# Antibody Fv mutations at an interface with 6-carboxy-5,6,7,8-tetrahydropterin synthase

The target is 6-carboxy-5,6,7,8-tetrahydropterin synthase from unclassified Gemmatimonadota, or possibly one domain of it.

Target sequence: MGYLTRVVEFTATHRFPDQPEFAGATKDHSHRYRCLVTIKGAFDPARRGVMSLKAFDALLEREIVARFDGRHINEDIAAFAAGSWLATGEALAVYVWDRIVAAGLPQGVALHGVRIEESPHLYSEYYGER

Starting Fv, numbered sequentially along each chain: VH: QVQLQQSGPELVRPGASVKMSCKASGYNFTDYGMHWVKQRPGQALEWIGMISSYDGITTLNQKFRGKATLNVDKSSNTAYMQLSSLTSEDSAVYYCARIDGPHSYWGQGTTLTVSS VL: DIQMTQSPASLSASVGETVTITCRASENIDNHLTWYQQKQGKSPQLLVYNVKYLAEGVPSRFSGSGSGTQFSLKINSLQPEDFGGYFCQHRYDYIATFGGGTKLEVK

This is the structural model for those sequences.
Amino acid sequence: MGYLTRVVEFTATHRFPDQPEFAGATKDHSHRYRCLVTIKGAFDPARRGVMSLKAFDALLEREIVARFDGRHINEDIAAFAAGSWLATGEALAVYVWDRIVAAGLPQGVALHGVRIEESPHLYSEYYGER
Amino acid sequence: QVQLQQSGPELVRPGASVKMSCKASGYNFTDYGMHWVKQRPGQALEWIGMISSYDGITTLNQKFRGKATLNVDKSSNTAYMQLSSLTSEDSAVYYCARIDGPHSYWGQGTTLTVSS
Amino acid sequence: DIQMTQSPASLSASVGETVTITCRASENIDNHLTWYQQKQGKSPQLLVYNVKYLAEGVPSRFSGSGSGTQFSLKINSLQPEDFGGYFCQHRYDYIATFGGGTKLEVK
């Protein structure tokens, strides 16, 4: 059983509702997000890793970078519209998890975790427990 | 490429209901909301509402509460709008649209004629 | 509710002229203002988003300006294909409001 982590980056804008607990974050602001996706599965040290890196990169580009880069999360992504999810790091991690599961991984490969880093000192993780 | 294909024209009598569809292709349907817009001949665009294709939560223009009902079917990538208690004032072209910051994609429109 | 007031409702001009269409919001909407063109019998098409950014393929003779409550769309050196309808739109958190529209007709 091996673990493989790939990192992708994107820049996106978000805001929180105009409520006291969100003071200082209710206006549009941007982050350079790092998204770390960890998969697990069998590998053969002589013949192959857990998953093709080319296939893994293509999956993450399509399901993460193309969705978020240059976007306003609250305005452009239906899951984060008013009355739906807050655009927190935790909710982004769950959203990314759901997209990768829906897109599908190769036979014998499972998603282990998603980590969203909003800044060098702040990250959120999701491991599939709901 | 993104396409929104709307259902064909409808001719209905006053008091009836109608359900029209908007089938999406070329993108992940659950990532973007679907807007519905009314336009009477020679008139301005009038926003009806939006439905999140992710969770089905809707926001309606107050003028269309009780008139329009929005739904989505994720398995067929299709948004639906039902208009009830039709009158001649409902005769219009109805558009579905995906609207995000730098882009907008509109269906071709569905013409509804309400006639006695 | 935010209301968008667009003026003029109708405008006649000749090819080669420069025209300006205005849109006023009932309250401050920052830069959440979009312009659409709609040719007769067609779906609306995006011209300008976030006040001043041209959509892909839109000629540079179009320009948007303004902020807060007052916004303008300017068309320099009108071409024959520019005649038709123009609409401003405010959008925030997936809620949209359209202006009343401007019909640009050939003189």

All structures and binding effects described here are computational predictions, not measurements.

## The VH loops and CDR-L3

For binding to the target, VH N28H together with VH D100G is predicted to be very harmful. In the parent, here the starting Fv, VH N28 in CDR-H1 only grazes target R67 and R99, while VH D100 in CDR-H3 forms a salt bridge with target R71 and packs against D76. The candidate has no reliable pose. Losing the salt bridge is a plausible cause, but the mutations are not tested separately.

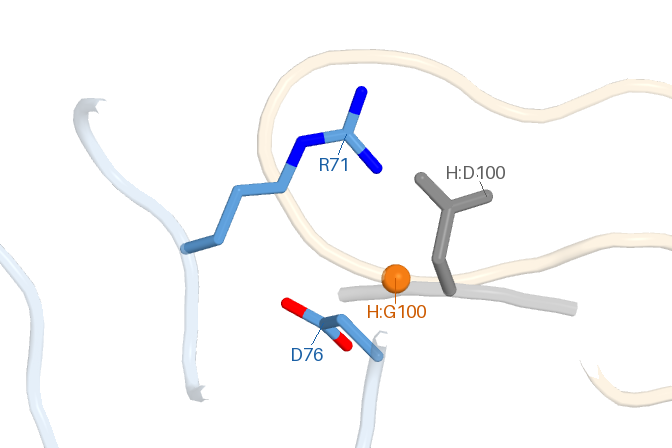
VH D100G with target R71 and D76, showing the old side chain in gray, the new one in orange and target residues in blue. These views use one predicted model apiece and draw its polar contacts as dashes; the text goes by what most predictions agree on, which may be fewer bonds.

Candidate VH I57V, in CDR-H2, has an unfavorable predicted effect on binding. The isoleucine lightly touches target G83 and S84. Valine is a carbon shorter and may not reach them, although the complex is too uncertain to confirm this.

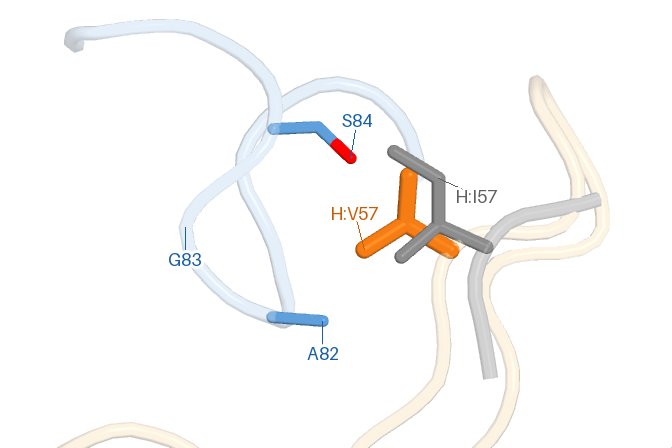
VH I57V with target A82, G83 and S84.

For the VL D93F variant, we would expect binding to be much weaker than the parent's. This CDR-L3 aspartate pairs with target R15, packs against A82 and hydrogen-bonds through its backbone to E75. No dependable pose emerges with phenylalanine. The salt bridge to R15 probably outweighs any repulsion between the aspartate and nearby E75.

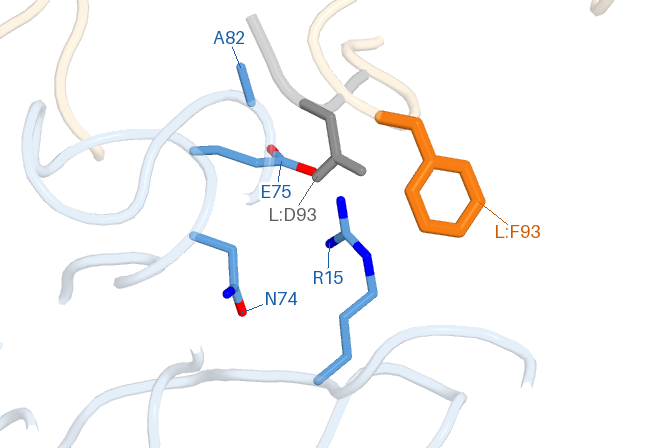
VL D93F with target R15, N74, E75 and A82.

## CDR-H1 and CDR-H2 near target A78

The predicted binding call for VH G33L is a gain. Glycine at this CDR-H1 position scarcely reaches target A78, whereas leucine packs against it, presumably burying the alanine's nonpolar surface. VH D31 and Y32 also gain contacts with target R67, and VL Y92 gains a hydrogen bond to target D28, while contacts with target Y95 and D98 are lost. This candidate becomes the parent.

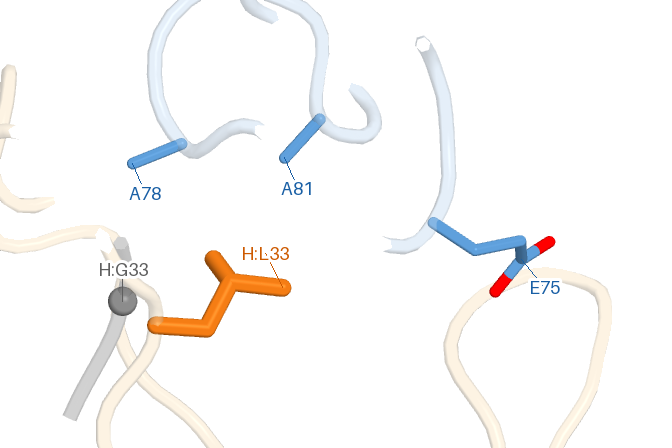
VH G33L with target E75, A78 and A81.

Consider VH T30N, in CDR-H1, which is predicted to worsen binding. Both side chains make only marginal contact with target A78, so local contacts do not explain the result. Elsewhere, the hydrogen bond from VL Y92 to target D28 disappears.

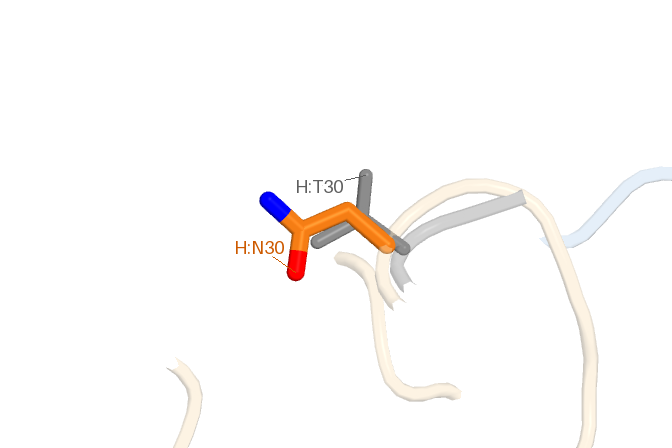
VH T30N, with no target residue close enough to be drawn.

The predicted effect of VH S52M on binding is strongly negative. This CDR-H2 serine hydrogen-bonds to the backbone of target A78. Methionine cannot donate that bond and may be too bulky for the site, though the variant cannot be placed on the target with confidence.

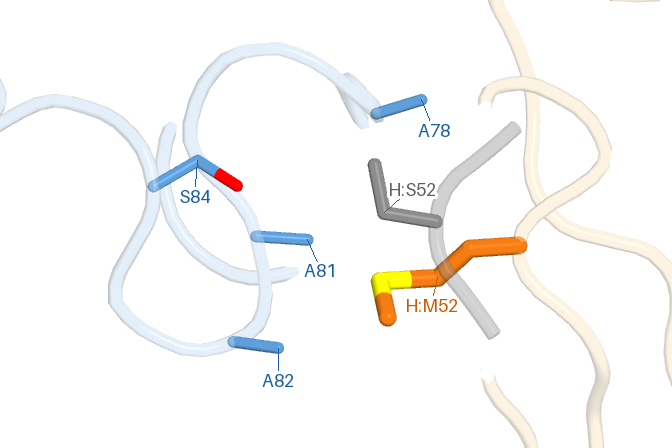
VH S52M with target A78, A81, A82 and S84.

## The CDR3 loops around target E75 and D76

For binding to the target, VL R91S combined with VL Y94S is predicted to be harmful. VL R91 forms a salt bridge with target D76 and hydrogen-bonds to the E75 backbone, whereas serine offers only a hydrogen bond to E75. VL Y94 packs against target N74, A81 and A82 and bonds to E75 through its backbone, but its replacement merely brushes the surface. VL Y92 also loses its hydrogen bonds to target R15 and D28. The cost could come from the missing charge, the missing ring or both.

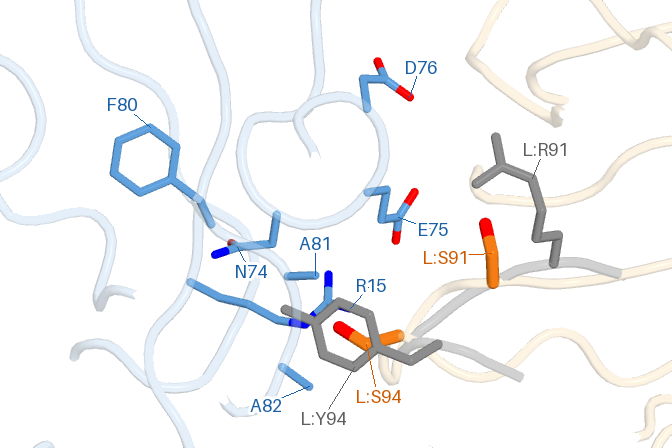
VL R91S and Y94S with target R15, N74, E75, D76, F80, A81 and A82.

Candidate VL Y92Q has an unfavorable predicted effect on binding. The tyrosine hydrogen-bonds to target R15 and D28 and packs against both, as well as E75. Glutamine only skims D28 and E75, and new bonds from VL Y94 to the target backbone do not compensate. A rigid ring with a polar tip appears to suit this charged patch better than a flexible amide.

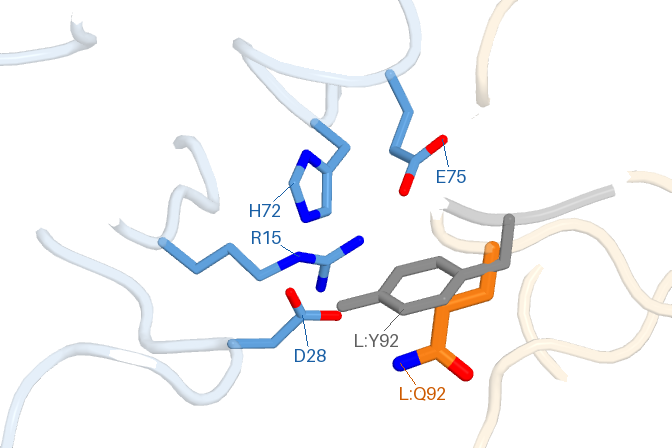
VL Y92Q with target R15, D28, H72 and E75.

For the VH P102K variant, we would expect binding to be stronger than the parent's. Proline at this CDR-H3 position hardly meets target R71, while lysine hydrogen-bonds to the backbone of target D69, probably helped by its length and flexibility. VL Y94 gains contacts with target N74 and E75, although VH S52 and VL R91 lose their bonds to the target backbone. The mutation is carried forward.

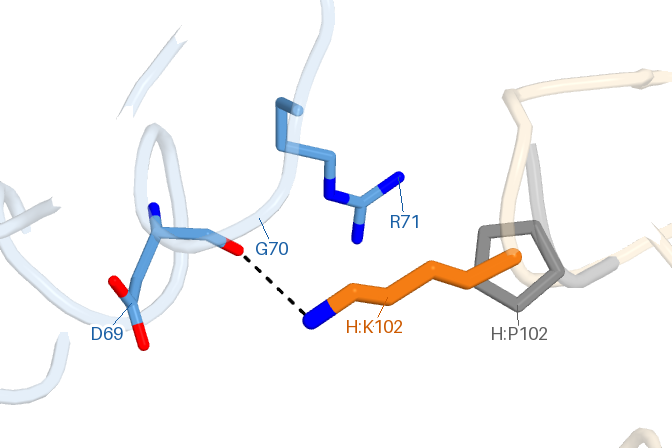
VH P102K with target D69, G70 and R71.

The predicted binding call for VH G101T is a gain. Glycine makes little contact with target D76 in the current parent, whereas threonine hydrogen-bonds to it through both backbone and side chain. A neutral hydroxyl is a natural partner for a carboxylate, which may explain the benefit. VH D100 also packs against target D76 despite their like charges. This candidate is the new parent.

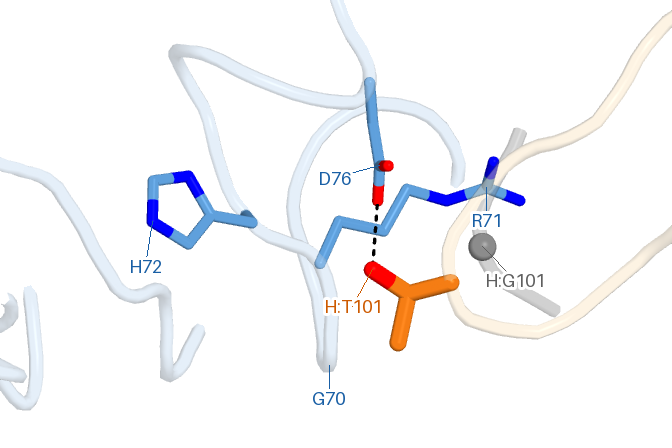
VH G101T with target G70, R71, H72 and D76.

Consider VL R91Y, which is predicted to worsen binding sharply. In this parent the arginine only lightly contacts target E75 and D76, and tyrosine just grazes E75. Neighboring VL Y92 loses its hold on target D28. Direct contacts at position 91 explain little, but both substitutions tried here remove a positive charge beside an acidic pair, suggesting that longer-range attraction matters.

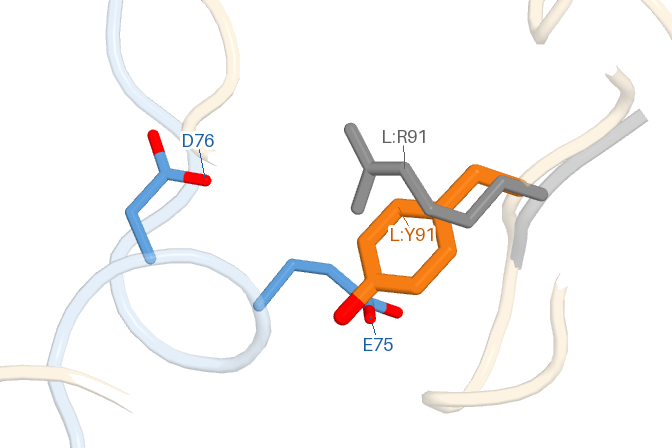
VL R91Y with target E75 and D76.

## The VH loops from target R67 to R99

The predicted effect of VH Y54L with VH D55N, both in CDR-H2, is positive. Leucine keeps the tyrosine's packing against target A78 and A79 but gives up a hydrogen bond to W85. Asparagine keeps the aspartate's hydrogen bond to target S84. An aliphatic group may suit the alanines, and a neutral amide may be easier to bury than a carboxylate, but neither mutation can be credited alone. Both pass into the parent.

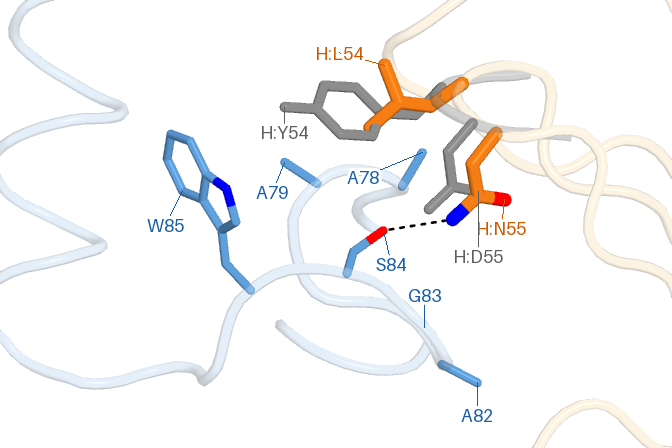
VH Y54L and D55N with target A78, A79, A82, G83, S84 and W85.

For binding to the target, the reversion VH L33G is predicted to be harmful. Packing against target A78 dwindles to a faint touch. VH I57 also loses its packing on target G83, and VL Y92 its bond to target D28. Leucine thus outperforms glycine in two different backgrounds, supporting the value of nonpolar contact here.

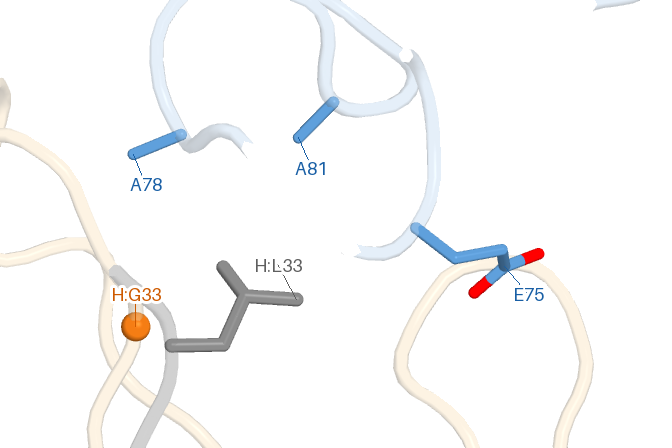
VH L33G with target E75, A78 and A81.

Candidate VH T101D has a strongly unfavorable predicted effect on binding. Aspartate keeps the backbone bond to target D76, packs against that residue and adds a bond to the backbone of target H72. However, it replaces threonine's side-chain hydrogen bond to D76 with a close approach of like charges. With VH D100 already nearby, repulsion is the likely explanation.

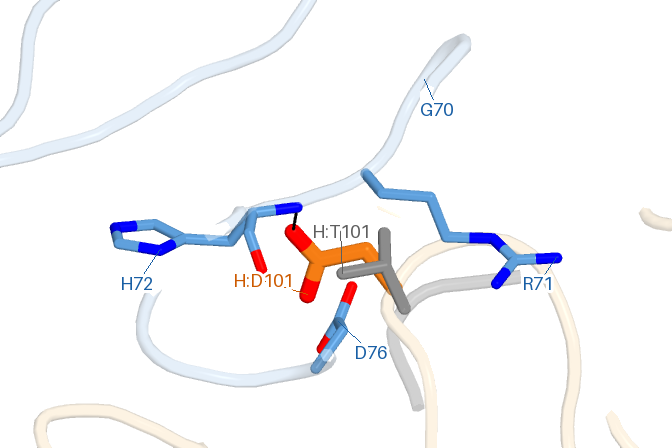
VH T101D with target G70, R71, H72 and D76.

For the VH D31F variant, we would expect binding to be weaker than the parent's. Phenylalanine at this CDR-H1 position packs against target R67 and R99 and preserves the backbone-to-backbone bond with A78. It loses the aspartate's salt bridge to R99 and backbone bond to R67. These arginines appear to prefer an opposite charge to an aromatic face.

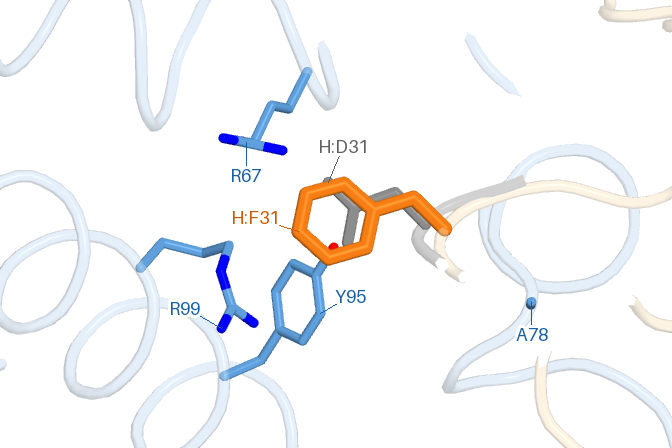
VH D31F with target R67, A78, Y95 and R99.

## The whole interface

The best design carries VH G33L, Y54L, D55N, G101T and P102K, with VL unchanged. It is predicted to bind far better than the starting Fv, and its interface is modelled with confidence.

Final Fv: VH: QVQLQQSGPELVRPGASVKMSCKASGYNFTDYLMHWVKQRPGQALEWIGMISSLNGITTLNQKFRGKATLNVDKSSNTAYMQLSSLTSEDSAVYYCARIDTKHSYWGQGTTLTVSS VL: DIQMTQSPASLSASVGETVTITCRASENIDNHLTWYQQKQGKSPQLLVYNVKYLAEGVPSRFSGSGSGTQFSLKINSLQPEDFGGYFCQHRYDYIATFGGGTKLEVK

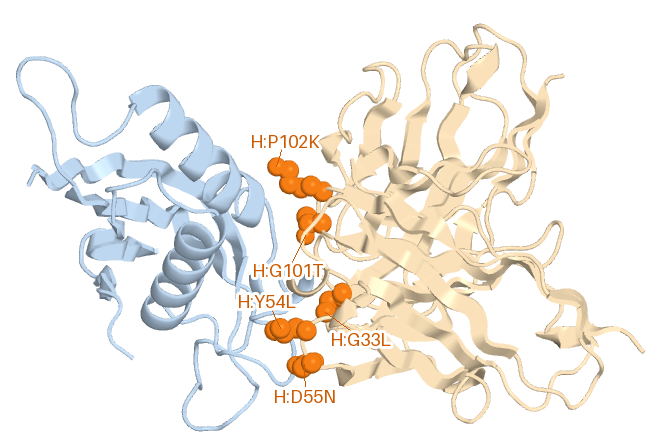
The final complex, with the target in pale blue, the Fv in pale orange and side chains that differ from the start as orange spheres.

The predictions favor acidic side chains opposite the target's arginines: VH D31 at R99, VL D93 at R15 and, less certainly, VH D100 at R71. Beside target E75 and D76, they favor a positive charge at VL 91 and a neutral hydroxyl at VH 101, with lysine at VH 102 reaching the target D69 backbone.

Along target A78 to S84, they favor aliphatic packing from VH L33 and I57, a small polar residue at VH 52, and the pairing of VH L54 with N55. VL Y92 spans target R15 and D28, and VL Y94, changed only as part of a pair, covers target N74, A81 and A82.

The predictions argue against replacing these charged partners with aromatic rings, trimming side chains that pack against the target, and putting methionine at VH 52 or asparagine at VH 30. They also disfavor adding another carboxylate beside target D76, even one that brings new contacts.